# Stepwise mutation of a minibinder against an LprI family protein

The target was a lysozyme inhibitor LprI family protein from an unclassified Anaerobiospirillum, possibly a single domain of it, and the binder was a 65-residue minibinder.

Target sequence: MKKIICAAVCGAALFSASASSAELSAAYQKCLDESGGVTAAMLDCVVTESEIQDKELNRIYGLLMKSPDVEQATKDKIKAHQRAWIKYRNSAYEVFQTIEGTMYRFSGAENDLQILVRQVTFLESIAYSTGVLQ

Starting binder sequence: MKREIKEYRAKMLINIFEKVLKDLFEERKKAIEEGASKERIESLSSQIKLIERRHRKYKRILRAL

In silico complex, binder last:
Amino acid sequence: MKKIICAAVCGAALFSASASSAELSAAYQKCLDESGGVTAAMLDCVVTESEIQDKELNRIYGLLMKSPDVEQATKDKIKAHQRAWIKYRNSAYEVFQTIEGTMYRFSGAENDLQILVRQVTFLESIAYSTGVLQ
Amino acid sequence: MKREIKEYRAKMLINIFEKVLKDLFEERKKAIEEGASKERIESLSSQIKLIERRHRKYKRILRAL
């Protein structure tokens, strides 16, 4: 009974999630579900999804840098932010490099994927604000 | 910028894969020494092959940068 109520709450979360953020692909969740908790298979799911999200990041960044609807001063700030984000991402992974154990190897890769997804979301919000995306 | 992101990703993943492979090789060695089932040893070998394939891909990507 209580687990069905959680499903109804998930329905409400769908309306809020779809409005403002990049999402992990449906294939990612299916990949994890099929992994059977096997670390190598879960890591492969993360790697596959990271490839998708990296392409999306580069696509949106390219649209922003090439758009005549984005002022040059704004492009310069986005570029500076993206460089700072790369440094942030590097330093975040350095923390996980100091943690031992196979479980932390997956956690490090998954955390890096989450950082990447959040950055895709950030660039999407800029793209919507500037009219680059509809 | 795209090159920097690609280089970071390759280096990060190569580091992870090498650590995972080390763990898997040790786990398979122990499993063999302890007389684990054929299914267990084959599962470990399949995991090693999966990670080795990914490792080779990202090593090639890094060398091409």

The site was almost entirely helical. It combined nonpolar and aromatic target residues (A40, L43, V47, I86, Y93 and A109) with acidic ones (D44, E51, D54 and D112) and the arginines R83, R89 and R105. The binder's first helix ran across this surface from I86 to R105, while its second lay against the stretch from V38 to E51.

All structures and outcomes were computed, and no experiment has tested them. At each step a script made one mutation in the running best, which was initially the starting design.

## 1. K2V

Binder K2, near the beginning of the first helix, rested against target N58. With valine in its place, predicted affinity was about the same, and the mutation was not kept. V2 also reached N58, suggesting that this contact needed neither a long side chain nor a charge.

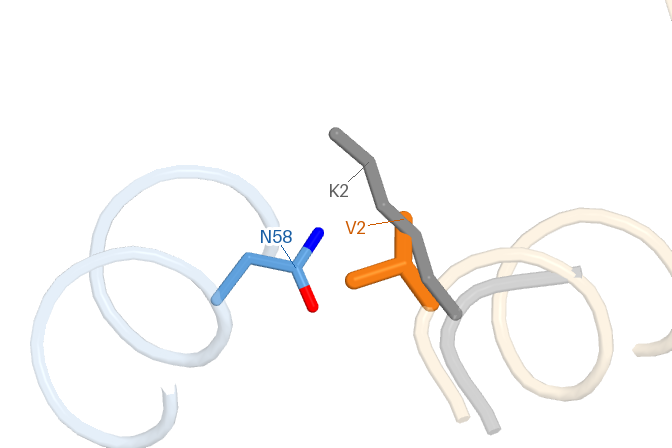
K2V beside target N58, with the old side chain in gray, the new one in orange and target residues in blue. Dashes in these pictures mark polar contacts in a single prediction; the text counts only contacts that most of the models share.

## 2. F17M

The ring of binder F17, in the first helix, packed against target L43 and V47. Predicted affinity fell on mutation to methionine, so F17 stayed. M17 only grazed those residues, and binder R54 lost its salt bridge to target E51. A slender, flexible chain probably covered this nonpolar patch less fully than a broad ring.

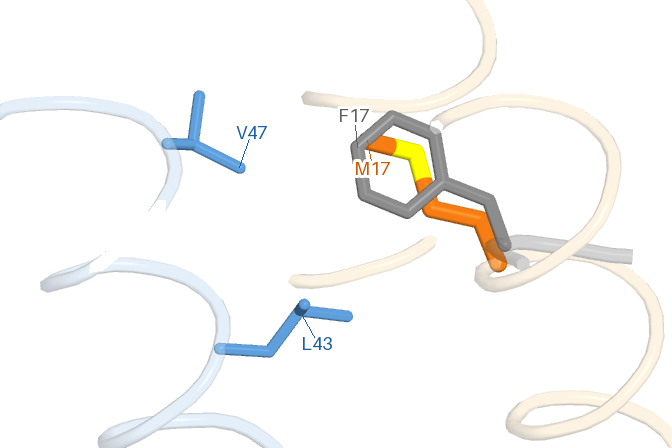
F17M with target L43 and V47.

## 3. R54H

From the second helix, binder R54 formed salt bridges with target D44 and E51, hydrogen-bonded to T48 and lay against V47. Histidine left predicted affinity essentially unchanged and was not adopted. H54 hydrogen-bonded to D44 and still touched V47, so arginine's wider network appeared dispensable.

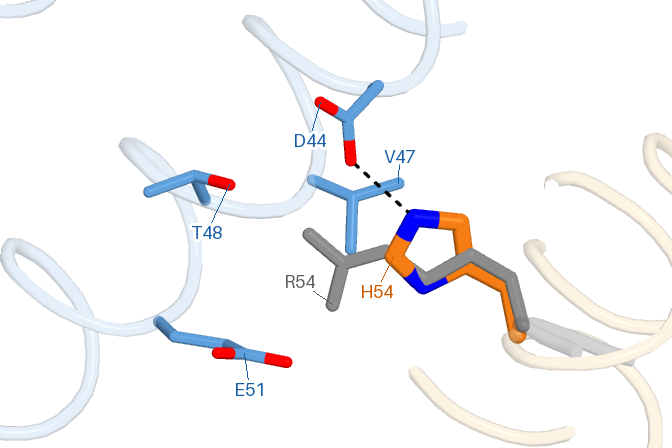
R54H among target D44, V47, T48 and E51.

## 4. K19E

Back in the first helix, binder K19 hydrogen-bonded to the backbone of target Q97 and leaned on R105. The glutamate variant had lower predicted affinity and was set aside. E19 gained a salt bridge to R105 but could not donate the backbone hydrogen bond. That loss was an incomplete explanation, since the same bond had vanished without cost in steps 1 and 3.

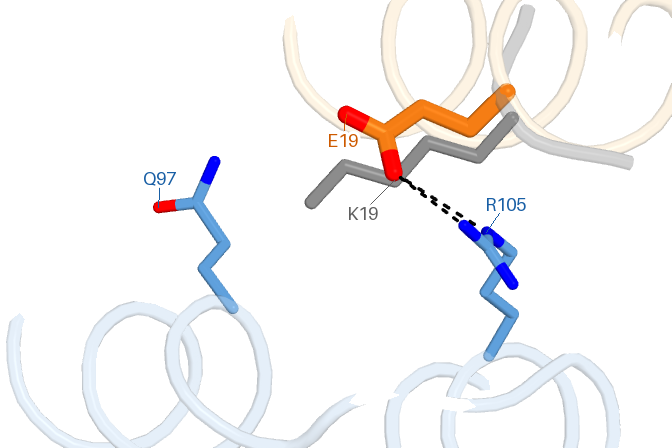
K19E with target Q97 and R105.

## 5. M12P

Binder M12 sat midway along the first helix, against target Y93 and D112. Proline caused a large fall in predicted affinity and was rejected. P12 touched only Y93, and binder Y8 lost its hold on target R89 and D112. Proline lacks the amide hydrogen that a helix needs, so it probably disturbed the preceding turn as well as shortening the side chain.

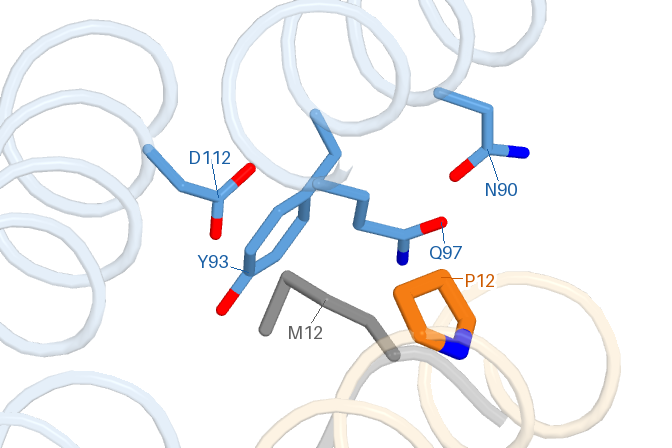
M12P near target N90, Y93, Q97 and D112.

## 6. K19Q

This step replaced binder K19, the partner of target Q97 and R105, with neutral glutamine. Predicted affinity was lower, and lysine was retained. Q19 hydrogen-bonded to R105 instead of Q97. Neither substitute had profited from a polar link to R105; lysine's length or positive charge may have mattered, although the contacts did not settle this.

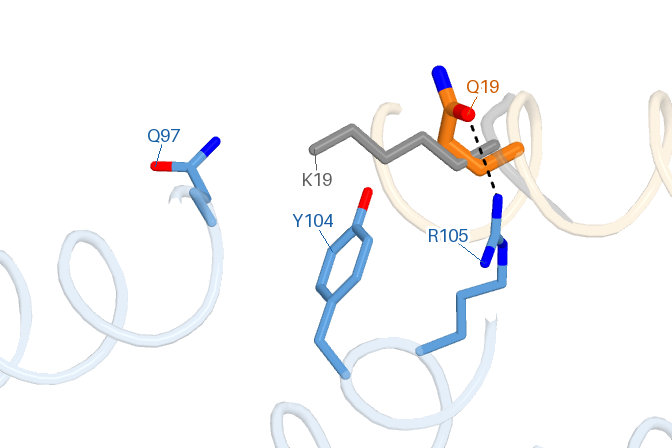
K19Q alongside target Q97, Y104 and R105.

## 7. I16A

Binder I16 projected from the first helix toward target L43, Y93 and A109. When it was trimmed to alanine, predicted affinity fell sharply, and the variant was discarded. The complex could no longer be modelled with confidence, leaving no new contacts to interpret. Isoleucine most likely filled a hydrophobic hollow that a methyl group could not.

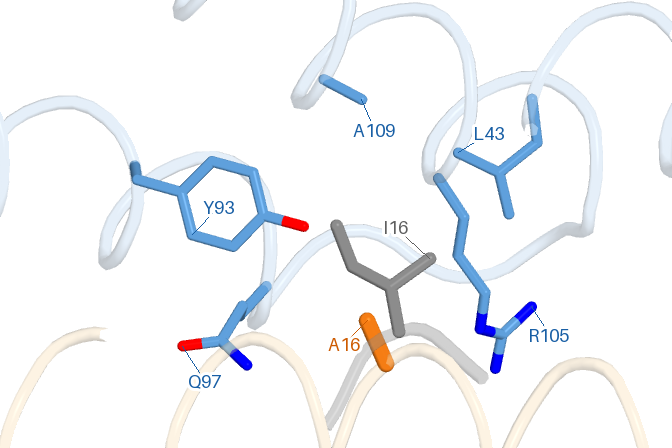
I16A surrounded by target L43, Y93, Q97, R105 and A109.

## 8. M12R

Arginine was next placed at binder position 12, where methionine lay against target Y93 and D112. Predicted affinity was far lower, so methionine remained. R12 kept both neighbors and formed a salt bridge with D112, but binder I16 lost contact with target A109. Burying a bulky charged group may have cost more than the ion pair returned.

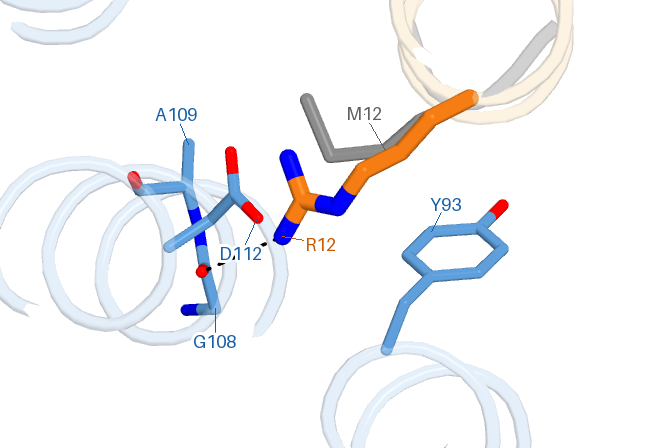
M12R with target Y93, G108, A109 and D112.

## 9. R9Y

Binder R9, in the first helix, only brushed target E51. Mutation to tyrosine made no appreciable difference to predicted affinity, and R9 stayed. Y9 packed against target S50 and hydrogen-bonded to it, a gain perhaps offset by giving up a positive charge near acidic residues.

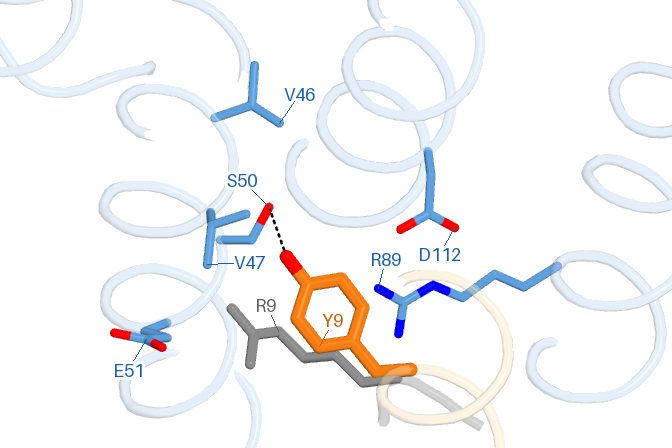
R9Y near target V46, V47, S50, E51, R89 and D112.

## 10. E4Q

Early in the first helix, binder E4 made only glancing contact with target I86. Predicted affinity fell when its acid became an amide, and the running best stood. Q4 touched I86 just as lightly, so packing did not explain the result. The negative charge may have been useful near target R83, or within the binder's lysine- and arginine-rich helix.

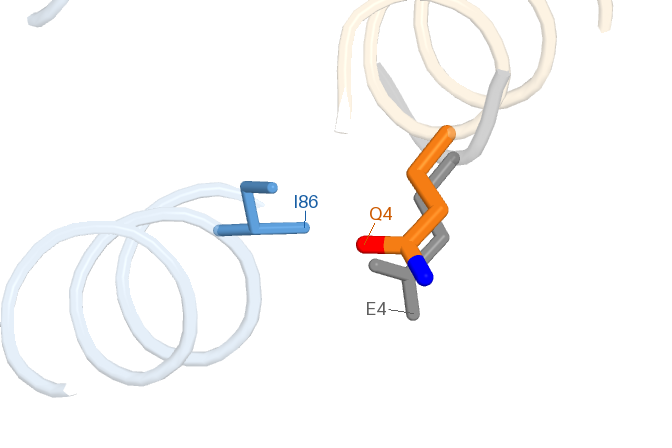
E4Q beside target I86.

## 11. M12H

Here histidine replaced binder M12 at its contact with target Y93 and D112. The fall in predicted affinity was large, and the mutation was dropped. H12 met Y93 but no longer D112. Taken with proline and arginine, this suggested that the position needed a flexible, nonpolar side chain suited to a helix.

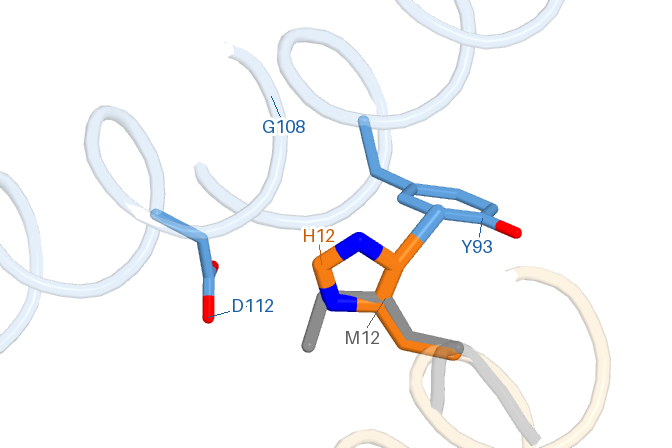
M12H with target Y93, G108 and D112.

## 12. D23I

Farther along the first helix, binder D23 hydrogen-bonded to target T102 and formed a salt bridge with R105. Isoleucine gave lower predicted affinity and was not carried forward. I23 packed against target Y104, but both polar interactions disappeared, as did the contact between binder V20 and target R105. The aspartate had probably helped hold that arginine against the binder.

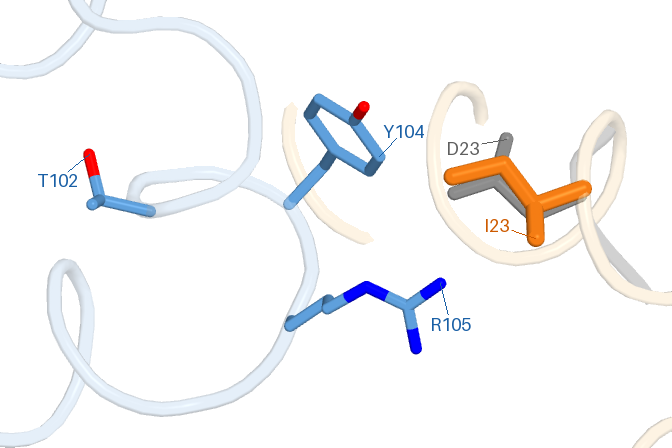
D23I next to target T102, Y104 and R105.

## 13. E4N

Binder E4, with its light touch on target I86, was changed to asparagine. Predicted affinity fell steeply, and glutamate was kept. N4 found no stable target partner, and binder L50 lost contact with target A40. Both amides removed the charge; asparagine is also shorter and less suited to helices, which might explain its greater cost.

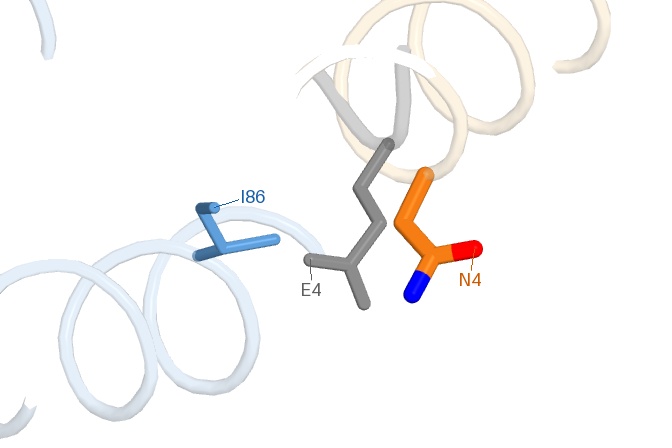
E4N near target I86.

## 14. V20W

Binder V20, in the first helix, rested on target R105. With the much larger tryptophan, predicted affinity held roughly level, and valine stayed. W20 additionally reached target T39 and A40, but at the other end of the helix binder K2 left target N58 and binder I5 left target I86. The helix seemed to have shifted, trading contacts at one end for those at the other.

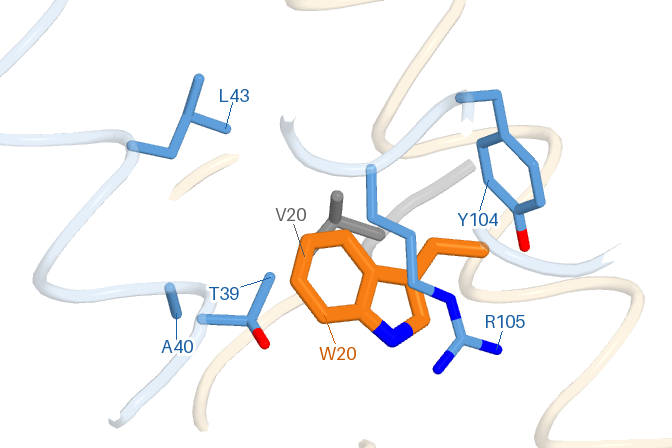
V20W among target T39, A40, L43, Y104 and R105.

## 15. L13F

Binder L13 lay in the middle of the first helix, against target V47. Predicted affinity rose with phenylalanine, and this variant became the running best. F13 kept V47 and extended to S50, so the ring probably covered surface that leucine had left open. Binder R9 also met target D54, but that contact had appeared in many discarded variants and was unlikely to explain the gain.

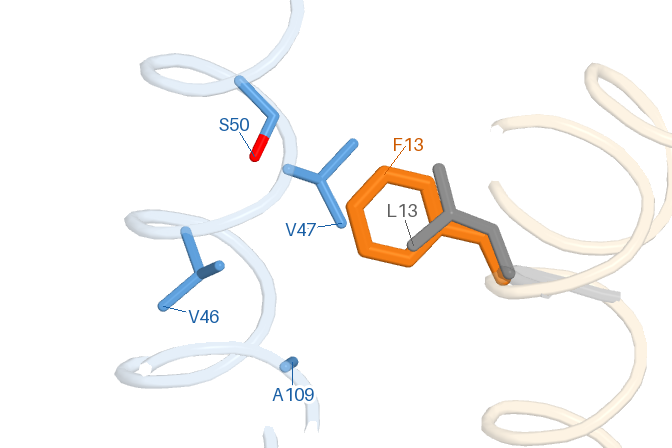
L13F with target V46, V47, S50 and A109.

## 16. Y8H

In the first helix of the L13F design, binder Y8 packed against target R89, N90, Y93 and D112 and hydrogen-bonded to D112. With histidine, predicted affinity was higher, and the mutation joined the running best. H8 gave up Y93 but hydrogen-bonded to R89, N90 and D112. Its smaller ring, able to both donate and accept hydrogen bonds, probably matched this polar cluster better. Nearby, binder E4 exchanged a salt bridge with target R83 for packing against I86.

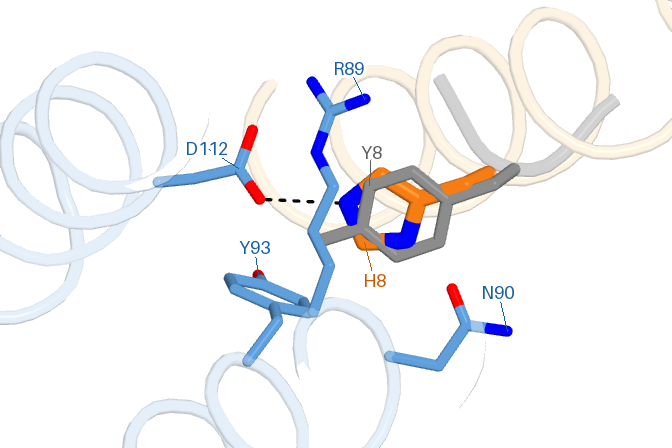
Y8H with target R89, N90, Y93 and D112.

## The final design and the preferences of the site

The best design overall carried L13F and Y8H. Its interface was modelled with confidence, and its predicted affinity was far higher than that of the starting design.

Final binder sequence: MKREIKEHRAKMFINIFEKVLKDLFEERKKAIEEGASKERIESLSSQIKLIERRHRKYKRILRAL

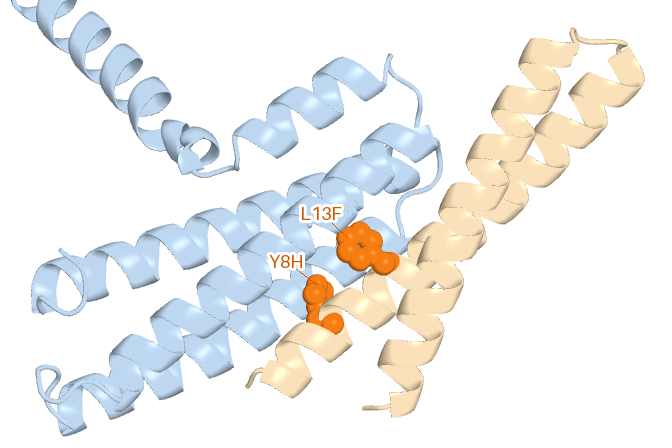
The final complex, with the target in pale blue, the binder in pale orange and the side chains that differ from the start as orange spheres.

The predictions favored a hydrophobic center on the binder's first helix: methionine at 12 against target Y93, isoleucine at 16 among target L43, Y93 and A109, and phenylalanines at 13 and 17 over the patch around target V47. Around this center they favored histidine at 8 for the target's R89, N90 and D112, aspartate at 23 for its R105, and, for less clear reasons, glutamate at 4 and lysine at 19. Binder positions 2, 9, 20 and 54 each tolerated the one alternative tried.

The changes most costly to predicted affinity were alanine at 16, proline, arginine or histidine at 12, and asparagine at 4. New salt bridges at 12 and 19 did not compensate for the side chains they replaced. In these models, the target favored a well-filled nonpolar center on an unbroken helix, bordered by polar residues matched to their neighbors.